# Minibinder mutations against a subtilisin-like protease fibronectin type-III domain-containing protein

The target is a subtilisin-like protease fibronectin type-III domain-containing protein from Magnoliopsida.

Target sequence: MSTPHLSGIAALLKAAHPNWSPAAIKSAMMTTTNVLNNKGKPITEYTGELANVFTIGAGHVNPTKATNPGLVYDIDMDDYIPFFCGLGYSATEILTITEKQVNCSKITSISERDINYPSFSVVFSPSGPSSFSTKRTVTNVGAANSSYEVEVVEPNGVSVKVEPSMLSFMQVNQKQTYQVTFSIRGAQPSSVSQGHIKWFSGSKYQVRSPIAIFAT

Starting binder: SFEEEIEELVEEFIDELEYVSDNGDEEVLRETFFSGLPGFPPLLLKKLVKVLKHFIKIKRRRRRQ

Predicted starting complex, target first:
């Protein structure tokens, strides 16, 4: 009884990369999907179900590119602990969940939006702030001595600012952190809209992170 | 609808966790949970963690002699 999102592609990635975590495998699949059909048009209508944005990314999984994604958004179990602290879980509850003894008073809490997902789900409340920032950390699993530039496709009604606009990696497995700021542009969003952030290194690596904006 | 699609994925994941809870040890249950967790919107994490805690408590009750 595997989940529907598990496929032969995930097994191929694990075989090719035995040391990759489940999060790294998921990131590789999500960030390298095909988003255009054979006519060069977006396939979002065909694969526009929002659940697919969160489970396998927007578009169709591309096994060739997923095997060599360039960058991955890695998460291990310890990365969830600051989120558990932010929810107000006790040390006993966290020990039950993770088998790790922690002291939340010594850990800077995060919210769900700050977990290192390869996608961005953004909710703006009518009573909440019209802007917020979050960070992401990527791991270089591609070539040493590589650099990436950013391209942003903004969702309707939301500006997206990425800082810095370039990431450089001297070594494999080196990590770099960037910040994304989402701001309402004009009227409060009234419907779900989509965009993306793409990090690219020439034509060799294309790393696309979907953005979904939810109206509440 | 988005809500219907997400609920189906959640139900399937919970069924998988229940199966592993009945048939595997706590380490396998945690591994299954944290391996699947990146596949869900972050807004569901609180709900899913409660499910994991529930199954761990059930497993610990069943482990007594």
């Amino acid at each position: 009884m595997s989940t529907p999102h598990l496929s032969g592609i995930a097994a191929l990635l694990k075989a090719a990369h035995p040391n990759w975590s489940p999060a790294a495998i998921k990131s590789a699949m999500m960030t390298t999907t095909n988003v255009l059909n054979n006519k060069g048009k977006p396939i979002t209508e065909y694969t526009g179900e929002l659940a697919n944005v969160f489970t396998i990314g927007a578009g169709h999984v591309n096994p060739t590119k997923a095997t060599n994604p360039g960058l991955v958004y890695d998460i291990d179990m310890d990365d969830y602990i600051p989120f558990f602290c932010g929810l107000g879980y006790s040390a006993t509850e966290i020990l039950t969940i993770t088998e790790k003894q922690v002291n939340c008073s010594k850990i800077t809490s995060i919210s769900e939006r700050d977990i290192n997902y390869p996608s961005f789900s953004v909710v703006f409340s009518p009573s909440g702030p019209s802007s917020f920032s979050t960070k992401r950390t990527v791991t270089n699993v591609g070539a040493a001595n590589s650099s990436y530039e950013v391209e942003v496709v903004e969702p309707n009604g939301v500006s997206v600012k990425v800082e810095p606009s370039m990431l450089s990696f001297m070594q494999v497995n080196q990590k770099q952190t960037y910040q994304v700021t989402f701001s309402i542009r004009g009227a409060q969003p009234s419907s779900v809209s989509q965009g993306h952030i793409k990090w690219f290194s020439g034509s060799k690596y294309q790393v696309r992170s979907p953005i979904a904006i939810f109206a509440t | 609808s988005f809500e219907e699609e997400i609920e189906e994925l959640v139900e399937e994941f919970i069924d998988e966790l229940e199966y592993v809870s009945d048939n595997g040890d706590e380490e396998v249950l945690r591994e299954t949970f944290f391996s699947g967790l990146p596949g869900f919107p972050p807004l569901l994490l609180k709900k899913l963690v409660k499910v994991l805690k529930h199954f761990i408590k059930i497993k610990r009750r069943r482990r007594r002699q």

Every structure and binding outcome here is a computed prediction, and none has been measured.

## F2L

When F2L is introduced into the starting binder, predicted binding is essentially unchanged. In helix 1, F2 rests against target L50 and F214, whereas the smaller leucine meets target E49. The aromatic ring appears dispensable, but replacing it offers no advantage, so the starting design remains the parent.

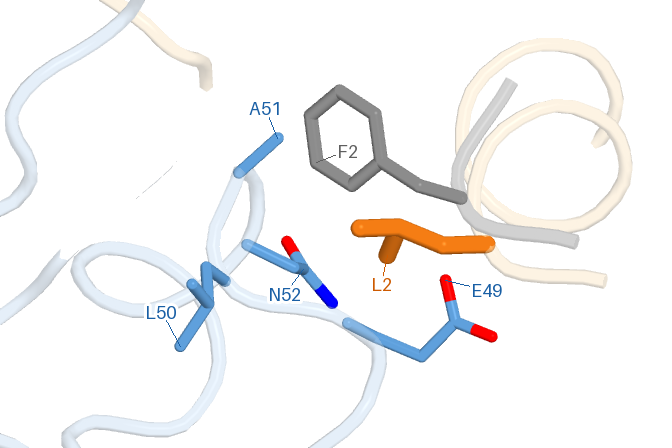
F2L near target E49, L50, A51 and N52, with the old binder overlaid on the new pose, the old side chain gray, the new one orange and target residues blue. Only one of the repeated predictions is pictured each time, with dashes for its possible hydrogen bonds; some don't hold up in repeat predictions, and the text doesn't count them.

## E16M/I56A

E16M/I56A sharply impairs predicted binding. In the parent, E16 in helix 1 has no stable target contact, and I56 in helix 3 lies against target T96. The candidate cannot be placed reliably on the target, so its contacts cannot be read and neither mutation can be singled out. Both are dropped.

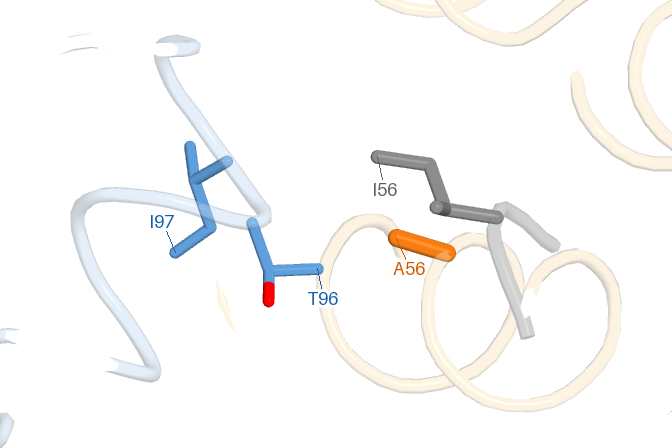
I56A with target T96 and I97.

## E26Y

Swapped into the parent, E26Y weakens modelled binding. E26, in helix 2, sits near the similarly charged target E99. Tyrosine removes that apparent repulsion but finds no lasting contact of its own. The contacts do not explain the loss, and E26 stays.

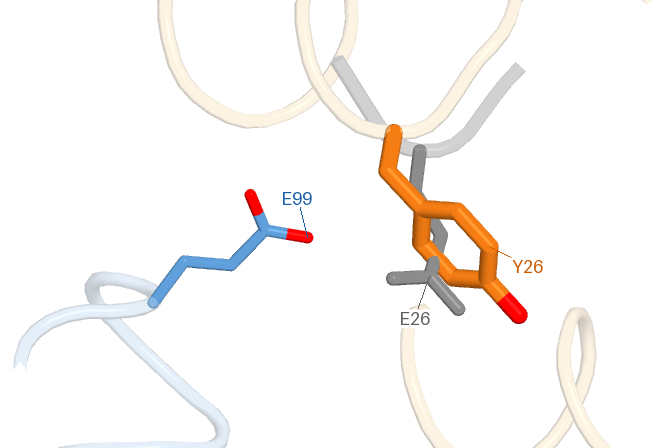
E26Y with target E99.

## E16V/P38L

According to the structural model, E16V/P38L greatly decreases binding. Binder position 16 has no consistent target contact with either side chain. In helix 2, P38 touches target A23, and leucine keeps that contact while also reaching target Y117. The cost may be structural, since valine favors helices less than glutamate and leucine lacks proline's backbone constraint. The pair is discarded.

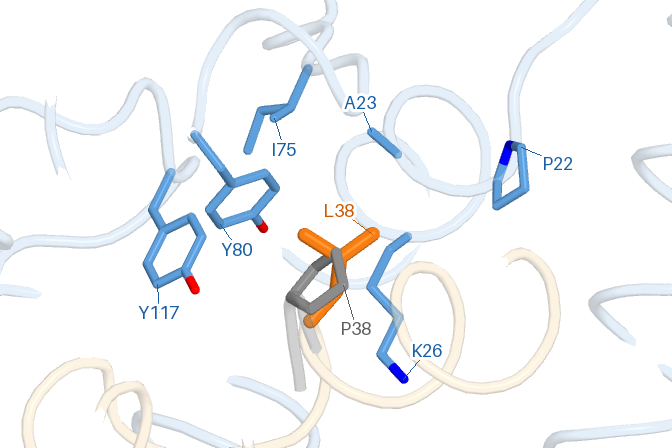
P38L with target P22, A23, K26, I75, Y80 and Y117.

## F34M

When introduced into this binder, F34M is predicted to impair binding. F34 extends from helix 2 into a hydrophobic patch formed by target M77, Y80, F84 and I97. Methionine reaches the same residues and adds a backbone hydrogen bond to Y80, but the pose shifts.

Binder L9, E31 and F33 gain contacts, while P38, P42 and K46 lose theirs with target A23, Y117 and L87, respectively. A rigid ring probably seats the binder among the target's aromatics better than a flexible chain does. The parent keeps F34.

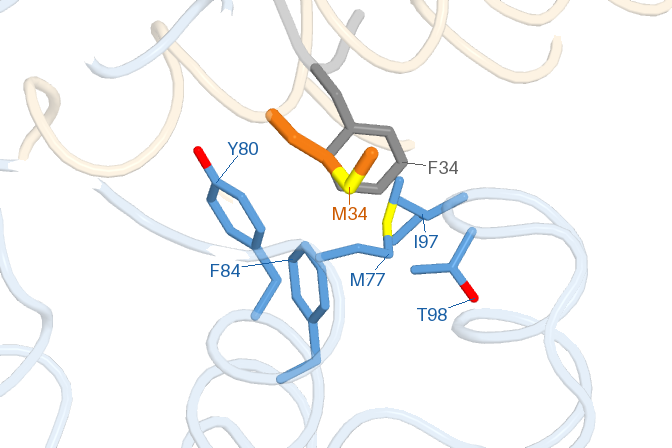
F34M with target M77, Y80, F84, I97 and T98.

## E12S/I56A

With E12S/I56A in the parent, predicted binding is much weaker. Position 12, in helix 1, makes no persistent target contact before or after. Alanine at 56 only grazes target T96, although binder R30 and L52 pick up contacts with target I97.

Both candidates containing I56A fare badly, which suggests that the isoleucine's hydrophobic bulk matters. Each also replaces a helix 1 glutamate, however, so the cause is not isolated. Neither mutation is kept.

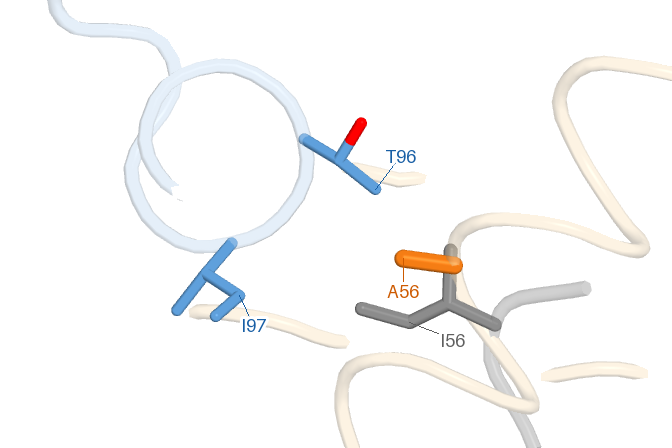
I56A beside target T96 and I97.

## L37F

L37F lowers predicted binding by a wide margin. L37, in helix 2, leans on target Y80 and hydrogen-bonds through its backbone to target Y117. Phenylalanine retains the Y80 contact but loses the bond, and binder K53 loses touch with target I97. The ring may be too bulky to let the helix settle here, and leucine stays.

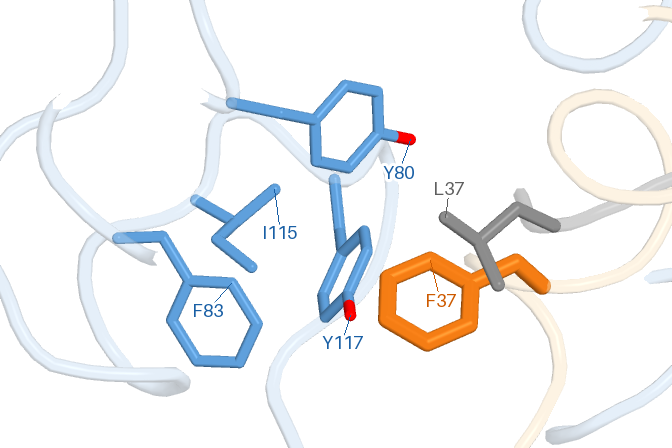
L37F with target Y80, F83, I115 and Y117.

## F34L/L37W

Swapped into the parent, F34L/L37W severely impairs modelled binding. Leucine at 34 still touches target M77 and Y80 but no longer reaches F84 or I97. Tryptophan at 37 spreads over target Y80, F83 and F84 and gives up the backbone bond to Y117.

The pose shifts, and binder P38, P42 and K46 lose the same contacts as with F34M. Moving the aromatic bulk from 34 to 37 does not appear to reproduce the original fit, so the parent is unchanged.

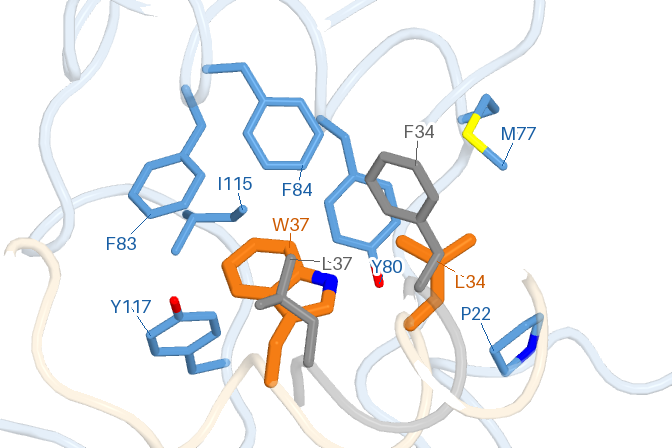
F34L/L37W with target P22, M77, Y80, F83, F84, I115 and Y117.

## S35N

According to the structural model, S35N increases binding. Both serine and asparagine at this helix 2 position sit against target P22, with no hydrogen bond to the target. Elsewhere, binder F34 gains a contact with target T98, and binder L52 with target I97. The somewhat larger polar side chain may help the binder settle more snugly. This candidate becomes the parent.

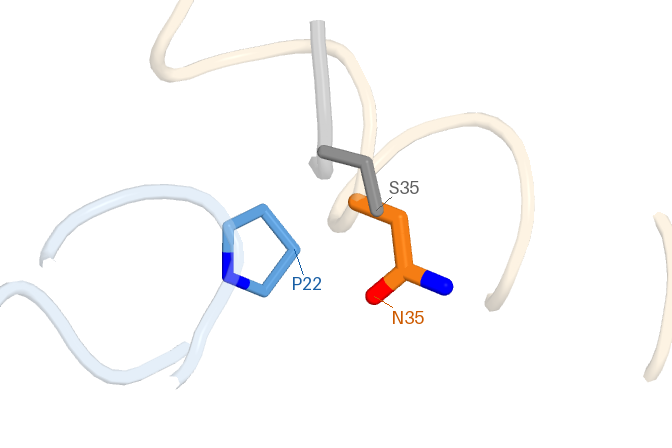
S35N with target P22.

## P38D/K46Y

When introduced into the new parent, P38D/K46Y is predicted to impair binding substantially. Aspartate at 38 keeps proline's contact with target A23 and forms hydrogen bonds with the A23 backbone and target Y80. In helix 3, K46 lies against target L87, but tyrosine there has no stable partner.

The binder shifts, and its R30 loses hydrogen bonds to the backbone of target T96 and I97. The new polar contacts may not repay the cost of shielding a charge from water, though K46Y could equally be responsible. Both are dropped.

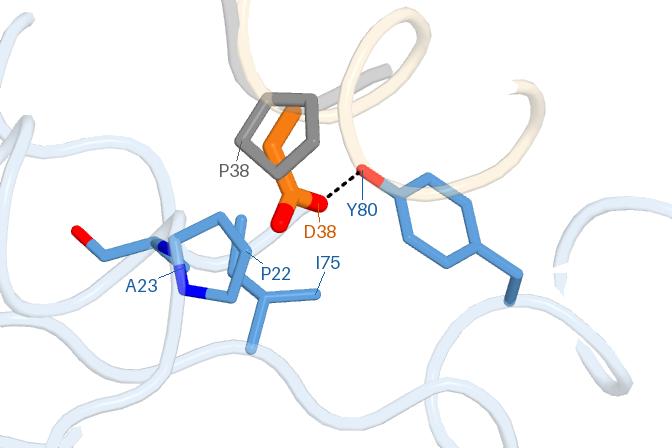
P38D with target P22, A23, I75 and Y80.

## L9R/P38M

When L9R/P38M is introduced, predicted binding stays about level with the parent's. In helix 1, L9 just brushes target T55, while arginine lies against target F54. Methionine at 38 extends the contact with target A23 to P22 and Y80.

The pose shifts, giving binder F2 and I6 new partners while R30 again loses its hydrogen bonds to the target backbone. Gains and losses may cancel, and proline at 38 seems replaceable in this combination. The pair is not adopted.

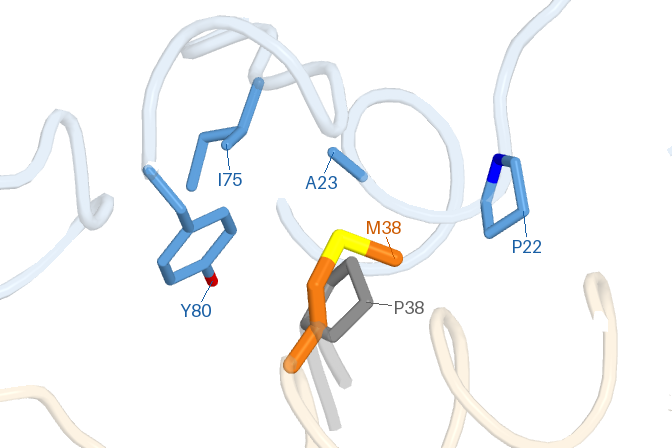
P38M with target P22, A23, I75 and Y80.

## F34V/P38L

F34V/P38L reduces predicted binding. Valine at 34 retains only target M77, giving up Y80, F84, I97 and T98. Leucine at 38 reaches beyond target A23 to P22, K26 and I75, and the pose shifts much as with L9R/P38M. The emptied hydrophobic patch is a plausible cause, consistent with F34M, but P38L may contribute. The parent stands.

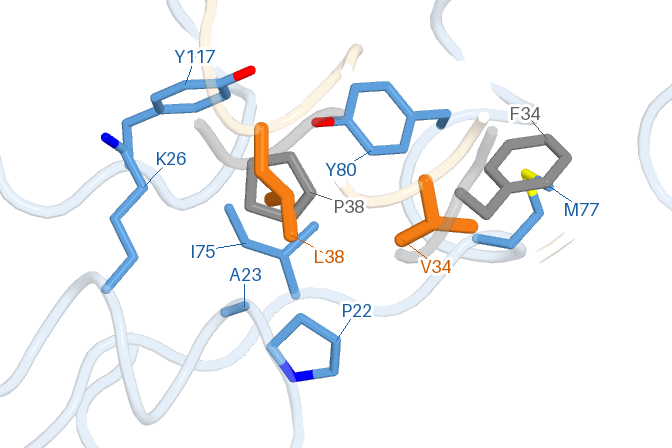
F34V/P38L with target P22, A23, K26, I75, M77, Y80 and Y117.

## F40V/K53L

Swapped into the parent, F40V/K53L boosts modelled binding. Position 40, in the loop between helices 2 and 3, only skims target Y117 with either side chain. In helix 3, K53 forms a salt bridge with target E93 and touches I97. Leucine gives up the bridge and nestles against target Y89, T96 and I97.

Binder I6 and L45 gain contacts with target L50 and Y117, respectively, while L45 leaves Y80 and binder R30 and F34 leave T98. Hydrophobic packing at 53 may be worth more than the salt bridge, although F40V could also contribute. Both mutations join S35N in the new parent.

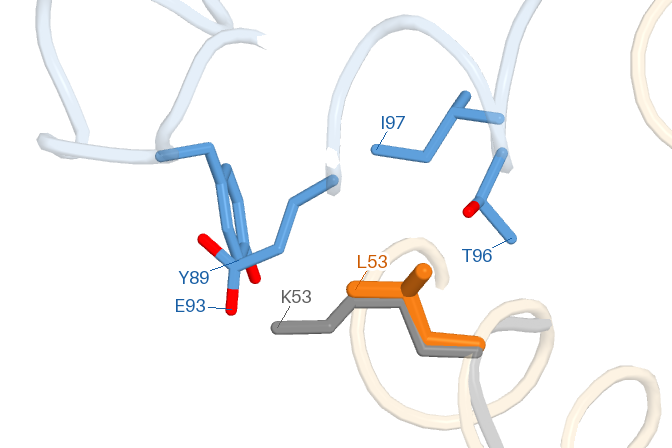
K53L with target Y89, E93, T96 and I97.

## L52F

According to the structural model, L52F leaves binding largely unaffected. Leucine and phenylalanine at this helix 3 position both contact target I97. Binder R30 regains target T98 and L37 makes its backbone bond to target Y117, but binder V49 loses I97. The larger ring seems to redistribute contacts without a net gain, so L52 stays.

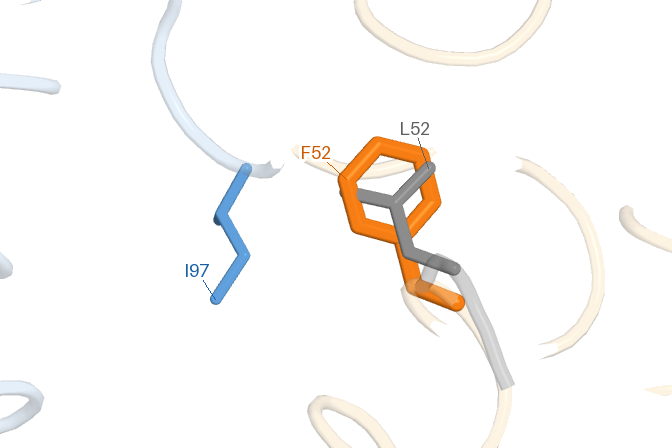
L52F with target I97.

## G39E/P42D

When introduced into this binder, G39E/P42D strongly impairs predicted binding. G39, in helix 2, has only marginal contact with target K26 and T55, whereas glutamate touches target Y117 and hydrogen-bonds to S119. P42, in helix 3, sits against target F54, E112 and Y117. Aspartate keeps only E112, bonding to its backbone but placing like charges close together.

The pose shifts, pulling binder P38 off target P22 and A23, and binder I6 off target L50. Repulsion and lost aromatic packing are plausible causes, as is losing glycine's backbone freedom. Neither mutation is carried forward.

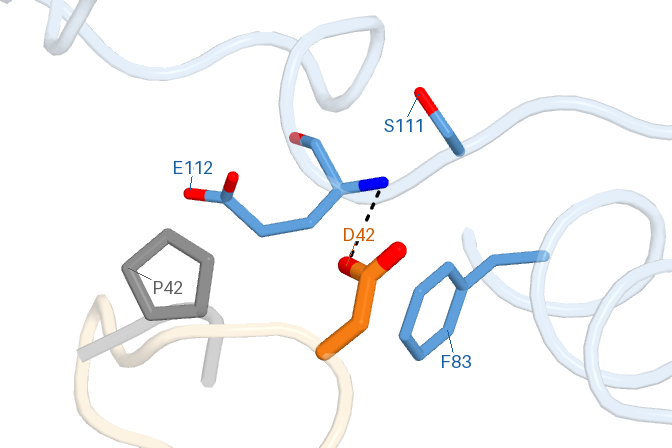
P42D with target F83, S111 and E112, the old binder overlaid on the new pose.

## F2L/L52F

With F2L/L52F in the parent, predicted binding is essentially unchanged. Leucine at 2 keeps phenylalanine's contact with target L50 and adds V192 and F214. F52 stays on target I97, again at the expense of binder V49, while binder R30 and F34 regain target T98. Two mutations that are separately neutral remain so together, and the parent is retained.

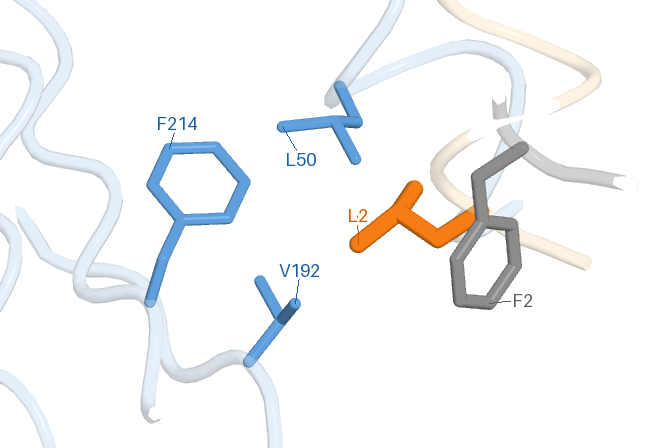
F2L with target L50, V192 and F214.

## What this target wants from a binder

The best design is S35N/F40V/K53L, which has a confidently modelled interface and better predicted binding than the start.

Final binder: SFEEEIEELVEEFIDELEYVSDNGDEEVLRETFFNGLPGVPPLLLKKLVKVLLHFIKIKRRRRRQ

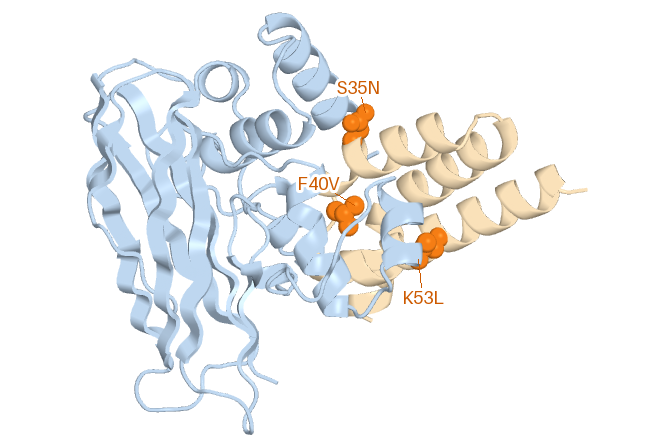
The final complex, with the target pale blue, the binder pale orange and the side chains that differ from the start as orange spheres.

The predictions favor a mostly hydrophobic interface carried by binder helices 2 and 3. The clearest preferences, each shown by a single mutation, are phenylalanine at 34 against target M77, Y80, F84 and I97, leucine at 37 against Y80, and asparagine at 35 against P22.

Along helix 3, the favored design places L45 against target F83 and Y117, V49 against F84, Y89 and I97, and L53 against Y89, T96 and I97. The support for L53 comes only together with V40, and the cases for keeping P42, K46 and I56 also rest on paired mutations. Binder R30 supplies a salt bridge to target E99 and a hydrogen bond to the T96 backbone, though it is never varied. Positions 2 and 52 accept either leucine or phenylalanine.

The predictions disfavor smaller or more flexible side chains at 34, aromatics at 37 and tyrosine at 26. More tentatively, they argue against alanine at 56, leucine at 38, and acidic residues at 38, 39 and 42, particularly beside target E112. Added hydrogen bonds alone do not signal better predicted binding: both improvements preserve the pose, and no candidate that shifts it beats its parent.